The target is a RidA family protein from an Alphaproteobacteria bacterium.

Target sequence: MAAEKTVIRDPRVPETGGPFNLCVTYNGYVYVSGLPPFQEDFCEGLRAAREQGLPLPKYERKSIEEEAEIVMNHLKWLLESAGSGLEHLLKVVVWLRDQSEQARFDKVYRRYFPDAECLPTRTRMQAGGTPFDCGLEIDAIGYIPGAHG

Starting minibinder sequence: GFNLSPNTREAYVISSNHAVVLSFIDGKSYVQLIDRKGNVLESIKADKDGFDDVLDLIRKSGKTLEDLEKMSDEEMKEFIKEVFAKFQKP

A model of the two together, with the target as the first chain:
């Protein structure tokens, strides 16, 4: 039997209305789109503006610590909804708007992993630009434990 | 995590205990309420558009994420029965 792609949606993780799914699974793997630190009020406004062809709302930055917590919580929830978890991450790509904030970001990031063997592989870069000039975006790949047997 | 059948094309995970899924079984599509083990608690025949309409009805129901998280299987079944009834009623 061929593996099938499944779209995973979680109401705790807001959708922007863009042409992509936040989380899909295939063949025991979980693929998570780049997650910006957007909450439902901003995303609701964004979707409404896109639907009506209106000017897009302005995003107001929070501290990198707050933005990192939002993104890491969204990532955690999507992974868990997919049958995975942060401890099952394989790869993370961290896109920072401003690399001078890297140490502050990492203090938050480390709290989500209880020990070193839970840490995924990682790329961390300063982006040439981020959605709506937000502080970071994270994309990830993980696995679903027990999917292959 | 949820035990999703291979027939699942999309899952809207409404709480740690329940999800509404779009499933394809023998070339036909269904919108189903499942528990964490993948047991089907409620089911209707509907396509992707119907799935999106059901999700919209859930979002417009007035139930908060905390309300949904606290629901037992029986409470969730009754809630989703009401949603399915609204979806099927013009």
């Amino acid at each position: 039997m061929a593996a099938e792609k499944t779209v995973i949606r979680d109401p705790r993780v807001p959708e922007t209305g863009g042409p992509f799914n936040l989380c899909v699974t295939y063949n025991g793997y979980v693929y998570v789109s780049g997650l910006p630190p957007f909450q439902e009020d901003f995303c609701e406004g964004l979707r409404a503006a896109r639907e009506q062809g209106l000017p897009l709302p302005k995003y107001e930055r929070k501290s990198i610590e707050e933005e990192a917590e939002i993104v890491m919580n969204h990532l955690k929830w999507l992974l868990e909804s997919a049958g995975s978890g942060l401890e099952h991450l394989l790869k993370v790509v961290v896109w920072l708007r401003d690399q001078s904030e890297q140490a502050r970001f990492d203090k938050v990031y480390r709290r989500y992993f209880p020990d070193a063997e839970c840490l995924p592989t990682r790329t961390r870069m300063q982006a040439g630009g981020t959605p709506f000039d937000c502080g970071l975006e994270i994309d990830a790949i993980g696995y679903i434990p027990g999917a292959h047997g | 995590g949820f035990n999703l059948s291979p027939n699942t094309r999309e899952a809207y995970v409404i709480s740690s205990n329940h999800a509404v899924v779009l499933s394809f079984i023998d070339g036909k599509s269904y919108v189903q309420l499942i528990d964490r083990k993948g047991n089907v608690l409620e089911s209707i025949k509907a396509d992707k558009d119907g799935f999106d309409d059901v999700l919209d009805l859930i979002r417009k129901s007035g139930k908060t994420l905390e309300d949904l998280e606290k629901m037992s299987d029986e409470e969730m079944k009754e809630f989703i029965k009401e949603v399915f009834a609204k979806f099927q009623k013009p």

The structures and every statement about binding below come from computation, and nothing was measured.

## Step 1: L65→A

L65→A was predicted to diminish binding. In the binder's second helix, L65 had rested against P11 and R12 in a target loop, whereas alanine reached only R12. Binder E10 also stopped packing against target R9, while binder P6 picked up target M1. The methyl group was probably too short to cover the proline. The starting design remained the incumbent.

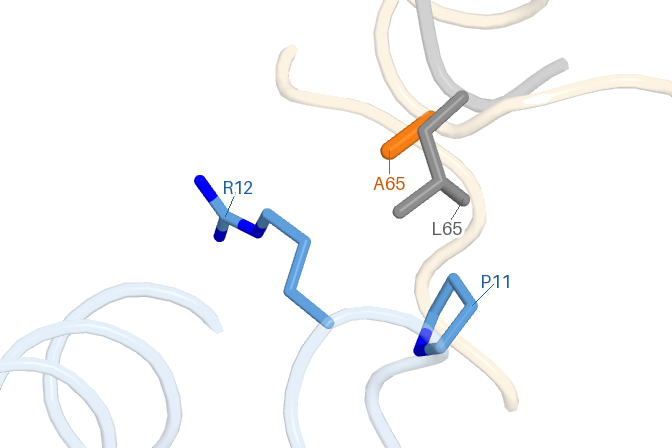
L65→A beside target P11 and R12, with the old side chain in gray, the new one in orange and target residues in blue. Dashes in these pictures mark polar contacts in a single prediction; the discussion ignores those that don't recur across predictions.

## Step 2: D67→E

D67→E left computed binding about where it was. Neither acid made a lasting contact with the target from this site on the second helix, and the edit was not kept.

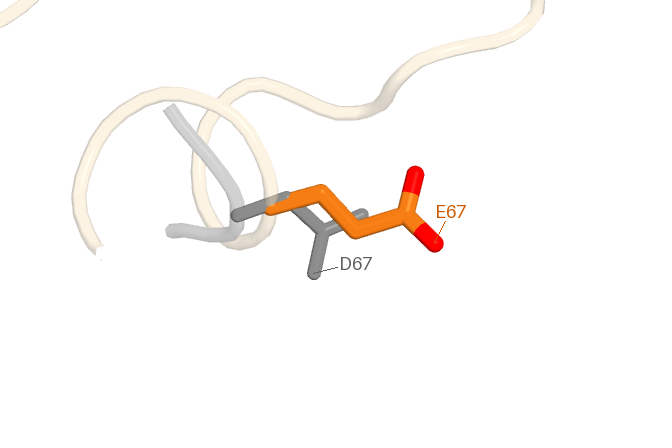
D67→E, with no target residue near enough to draw.

## Step 3: K70→N + E78→A

With K70→N + E78→A, predicted binding was essentially unchanged. These binder positions, in the second and third helices, did not engage the target before or after losing their charges. The incumbent stayed.

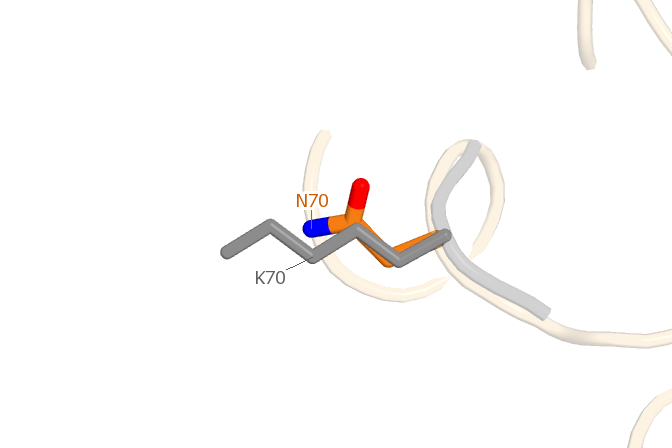
K70→N, with no target residue close enough to be shown.

## Step 4: E78→A

E78→A alone also made no appreciable difference to computed binding. Neither side chain held a contact with the target, and the result suggested that the previous pair had not concealed opposing effects. The edit was set aside.

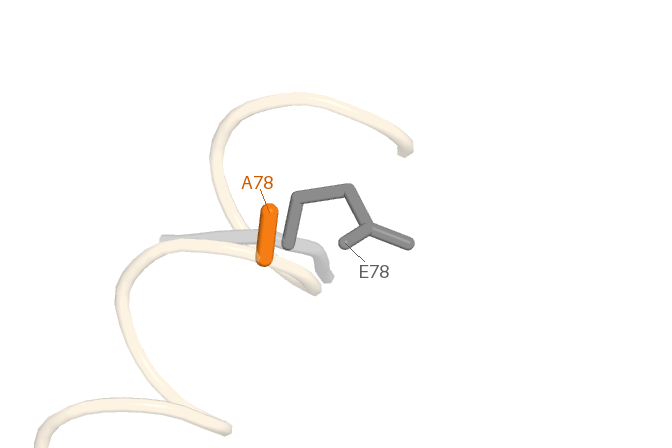
E78→A, with no target residue within drawing range.

## Step 5: F51→L + L65→Y

F51→L + L65→Y gave a predicted gain. In the binder's first helix, F51 had only grazed target R9, and leucine made no regular contact. Y65 kept the packing against target P11 and R12 and added a hydrogen bond to R12. Binder P6 again met target M1, as it had in the losing design of step 1.

An aromatic ring sits well against proline, and a hydroxyl can bond to arginine, so tyrosine was a plausible source of the gain, though the two edits were not separated. Both passed into the new incumbent.

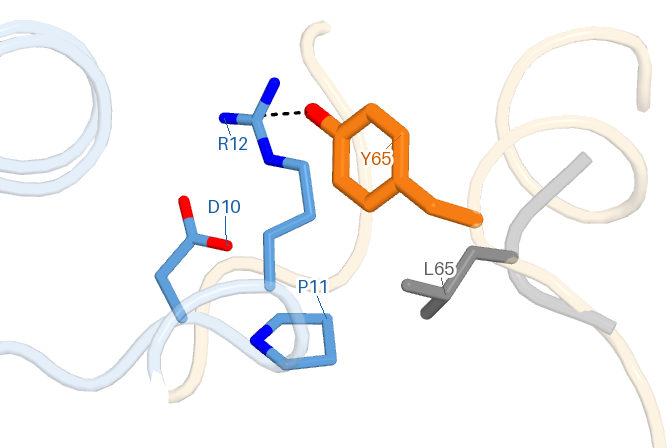
L65→Y alongside target D10, P11 and R12.

## Step 6: E10→K

E10→K brought a large predicted loss. From the binder's first strand, E10 had lain against target V7 and R9 and formed a salt bridge with that arginine. With lysine, the binder could no longer be placed reliably on the target. Turning an attraction into a repulsion was the likely cause, and E10 stayed.

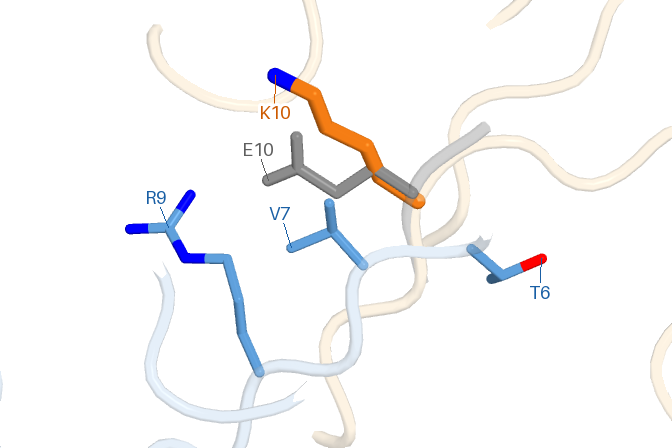
E10→K near target T6, V7 and R9.

## Step 7: Y65→H

Computed binding went down with Y65→H. Histidine still touched target R12, but gave up both the hydrogen bond to it and the packing against target P11. The smaller, more polar ring apparently could not span the loop as tyrosine had. The incumbent kept Y65.

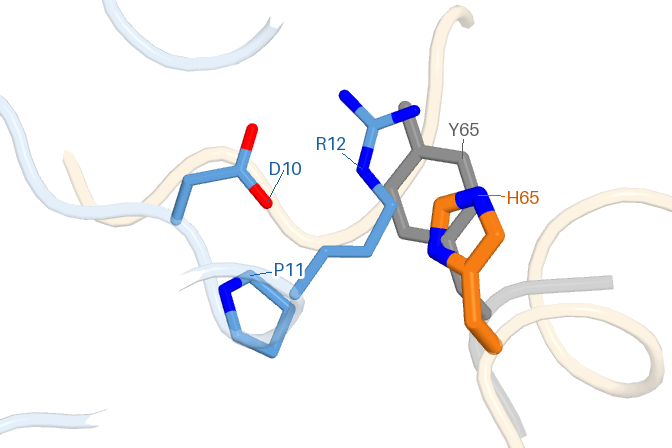
Y65→H next to target D10, P11 and R12.

## Step 8: D67→E

D67→E, now made in the design carrying L51 and Y65, was predicted to boost binding. As in step 2, neither acid engaged the target, so the contacts did not explain the result. Glutamate generally favors helices more than aspartate and might have steadied the helix bearing Y65, but that is conjecture, given its earlier neutral showing. E67 was carried forward.

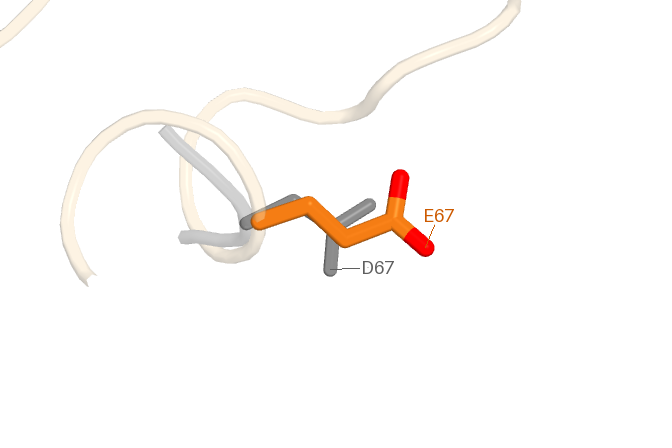
D67→E, with no target residue nearby to display.

## Step 9: Y12→F + Y65→A

Y12→F + Y65→A made a far poorer predicted binder. Y12, on the binder's first strand, had packed against target R9 and P11, and Y65 against target P11 and R12. No dependable bound arrangement emerged after the change. Losing the whole ring at 65 seems more disruptive than losing a hydroxyl at 12, but this pair could not apportion the blame. Neither edit was kept.

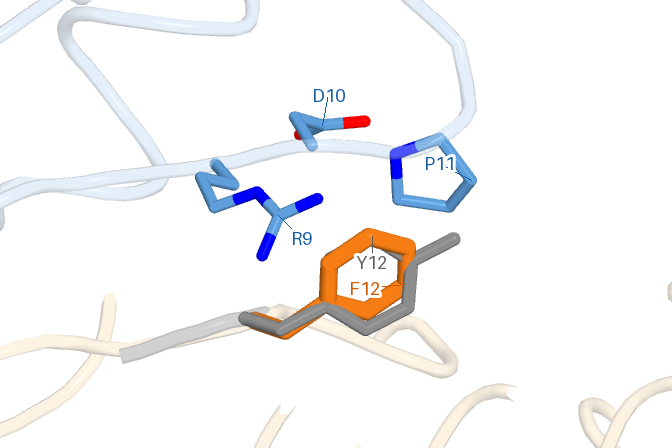
Y12→F with target R9, D10 and P11.

## Step 10: E10→R

E10→R sent computed binding sharply down. Like lysine, arginine put a positive charge where binder E10 had paired with target R9, and the model again failed to settle on a complex. That both basic residues failed pointed to charge more than to the shape of either side chain. The incumbent was unchanged.

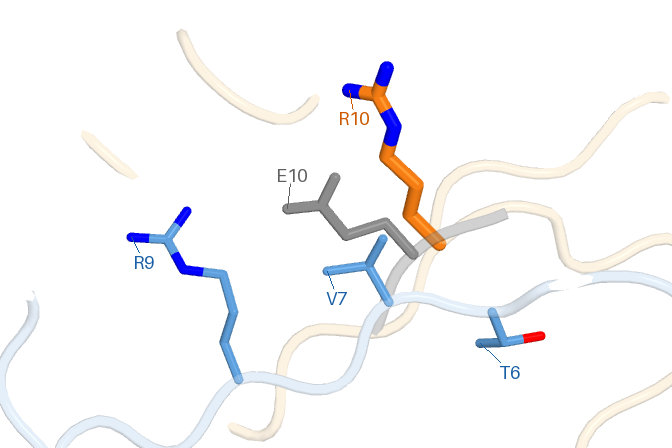
E10→R near target T6, V7 and R9.

## Step 11: V13→E

A large predicted loss followed V13→E. Binder V13 had joined the first strand to target R9 through a backbone hydrogen bond, while also packing against S81 in a target helix. With glutamate, the binder's position became uncertain. Valine favors strands and fits compact nonpolar spaces, whereas a carboxylate there may have been partly buried without a partner. V13 was retained.

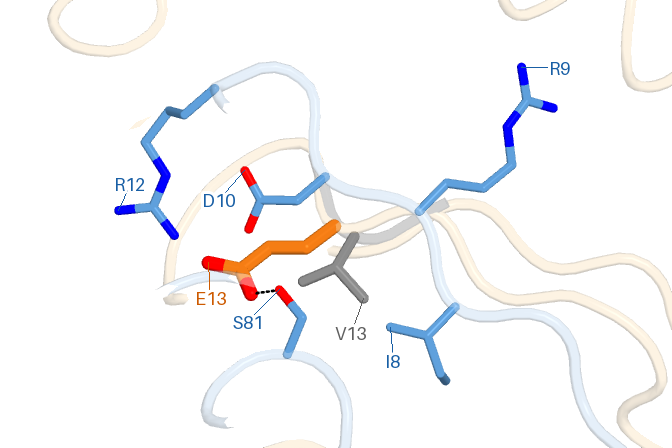
V13→E among target I8, R9, D10, R12 and S81.

## Step 12: G1→D + E10→M

G1→D + E10→M was predicted to diminish binding greatly. The binder's N-terminal glycine had only brushed target G83, whereas binder E10 had supplied a salt bridge to target R9 that methionine cannot make. The variant had no convincing bound structure. The missing bridge was the natural suspect, though the new terminal acid could have contributed. Both edits were dropped.

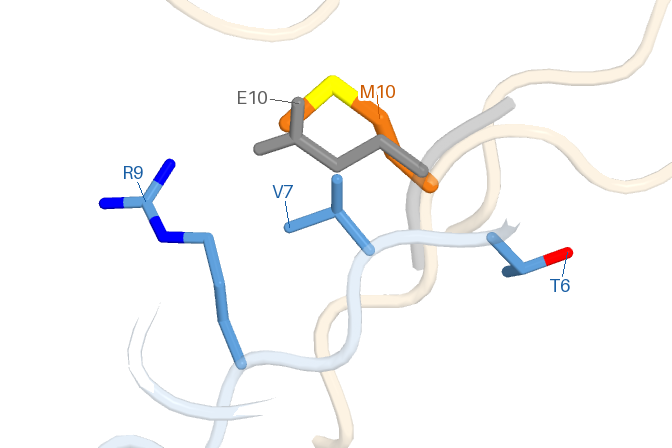
E10→M beside target T6, V7 and R9.

## Step 13: D53→V + L55→V

Computed binding went up with D53→V + L55→V, both in the binder's first helix. Position 53 stayed clear of the target, but V55 packed against target R9, which the longer leucine had scarcely reached. Binder R59 also came near target R47, a pairing of like charges that did not prevent the gain.

A shorter side chain making better contact suggests that the helix or the arginine shifted a little. Neither edit was tried alone, so the credit stayed with the pair, which formed the new incumbent.

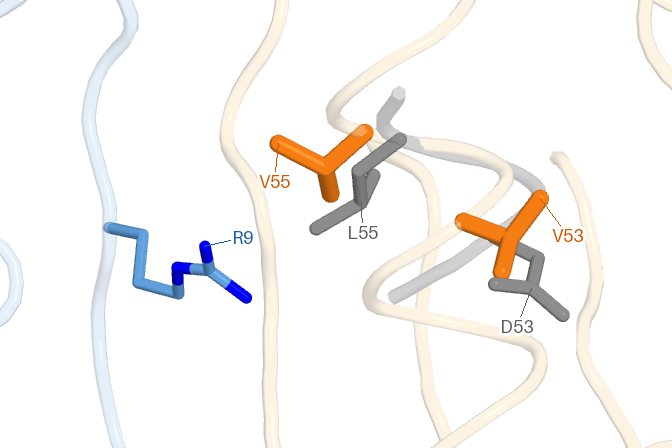
L55→V and D53→V, shown with target R9.

## Step 14: Y65→V

Y65→V produced a much poorer predicted binder. Valine kept a contact with target R12 but lost target P11, just as alanine and histidine had in steps 1 and 7. Being hydrophobic was evidently not enough, and the position seemed to need the reach of leucine or tyrosine. Y65 remained.

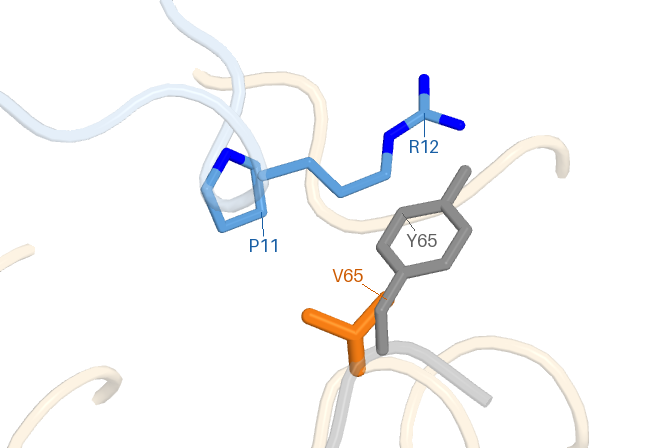
Y65→V facing target P11 and R12.

## Step 15: E10→M

On its own, E10→M caused a large predicted loss. Methionine still packed against target V7 and R9, but the salt bridge was gone. Binder K48 also no longer lay near target R9, and relief of that repulsion did not make up the difference. With the packing preserved, this was the clearest sign that the carboxylate itself mattered, and it showed that the loss in step 12 need not have involved G1→D. The edit was rejected.

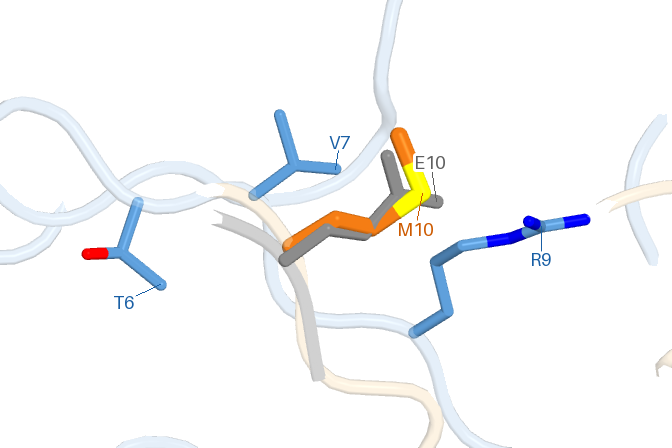
E10→M against target T6, V7 and R9.

## Step 16: A11→N + D52→H

Predicted binding fell steeply with A11→N + D52→H. Binder A11 had made backbone hydrogen bonds to target V7 and R9 in the middle of the paired strands, and binder D52 had reached from the first helix to form a salt bridge with target R9. The variant could not be positioned with confidence. Asparagine may have crowded or distorted the strand, and histidine removed a negative charge, so either could have been responsible. The incumbent stood.

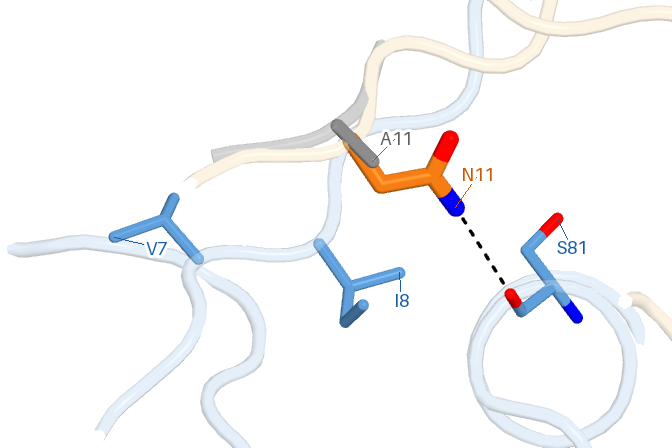
A11→N with target V7, I8 and S81.

## Step 17: D52→E + Y65→A

D52→E + Y65→A resulted in a large predicted loss. Binder E52 preserved the salt bridge to target R9, while A65 lost its hold on both target P11 and R12. The contacts therefore pointed toward position 65, in keeping with the other small residues tried there, although a cost from the longer acid could not be excluded. Neither edit was adopted.

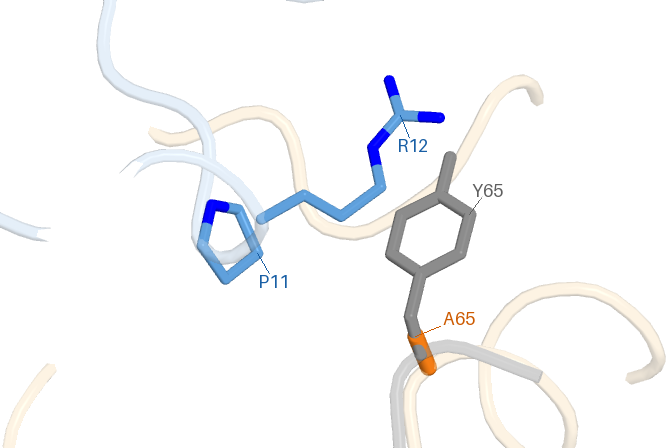
Y65→A opposite target P11 and R12.

## Step 18: K48→D + R59→E

K48→D + R59→E lowered computed binding. Both positions lie in the binder's first helix, where K48 had been near target R9, and R59 near target R9 and R47. Reversing the charges removed those repulsions, but neither new acid found a stable partner. The salt bridge that binder R59 made with target E15 in the incumbent was also lost, and may have been worth more than the repulsions cost. Both basic residues stayed.

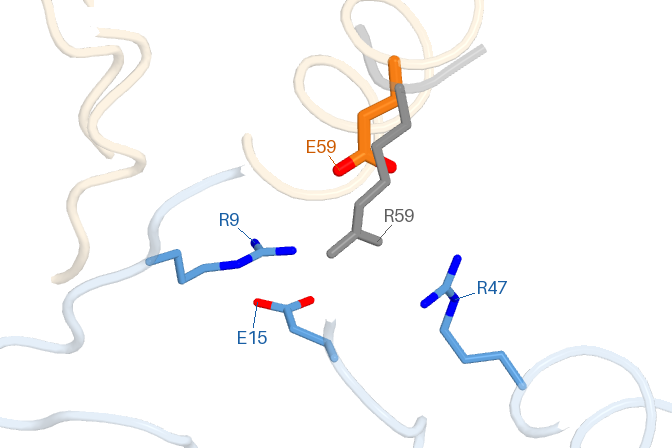
R59→E with target R9, E15 and R47.

## Step 19: Y12→D

Y12→D was predicted to weaken binding severely. Binder D12 still touched target R9 and even formed a salt bridge with it, but the packing against target P11 disappeared. Binder E10 and V55 stopped packing against target R9 as well, and binder R59 moved away from it. Binder Y65 regained a hydrogen bond to target R12, without rescuing the design. The ring at 12 probably both covered the proline and held the arginine where its other partners could reach it. The edit was discarded.

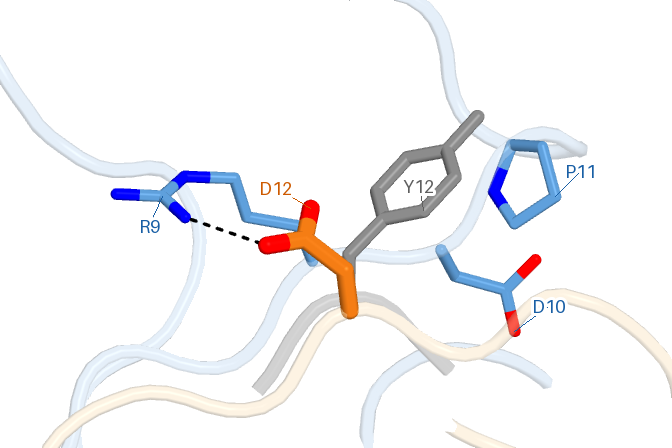
Y12→D next to target R9, D10 and P11.

## The best design

The incumbent from step 13 was the best overall, and a far better predicted binder than the starting design, with a confidently modelled interface. It carried F51→L + D53→V + L55→V + L65→Y + D67→E.

Final sequence: GFNLSPNTREAYVISSNHAVVLSFIDGKSYVQLIDRKGNVLESIKADKDGLDVVVDLIRKSGKTYEELEKMSDEEMKEFIKEVFAKFQKP

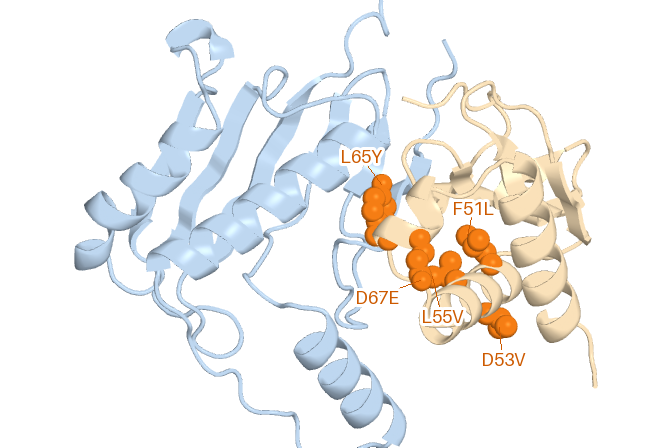
The whole final complex, with the target in pale blue, the binder in pale orange and the side chains that differ from the start as orange spheres.

## What this target wants

The predictions favor a binder that lays a strand along target T6 to R9, with backbone hydrogen bonds from binder positions 8, 9, 11 and 13. Keeping the compact A11 and V13 is the safer course: glutamate at 13 was heavily penalized, as was asparagine at 11, though only within a pair.

Target R9 is the center of the modelled interface. The predictions favor acids at binder positions 10 and 52 to pair with it, and Y12 and V55 to pack against it. The evidence is strongest for E10, where neutral and positive replacements all brought large predicted losses. Target P11 appears to want broad side chains, with tyrosine at binder position 12 and another at 65 that also reaches target R12.

The predictions argue against shrinking position 65, trading the ring at 12 for another salt bridge, or reversing the binder's K48 and R59 together merely because they lie near arginines, since R59 also pairs with target E15. Edits away from the interface were mostly neutral, and the one isolated predicted gain there, D67→E, appeared in only one of its two backgrounds.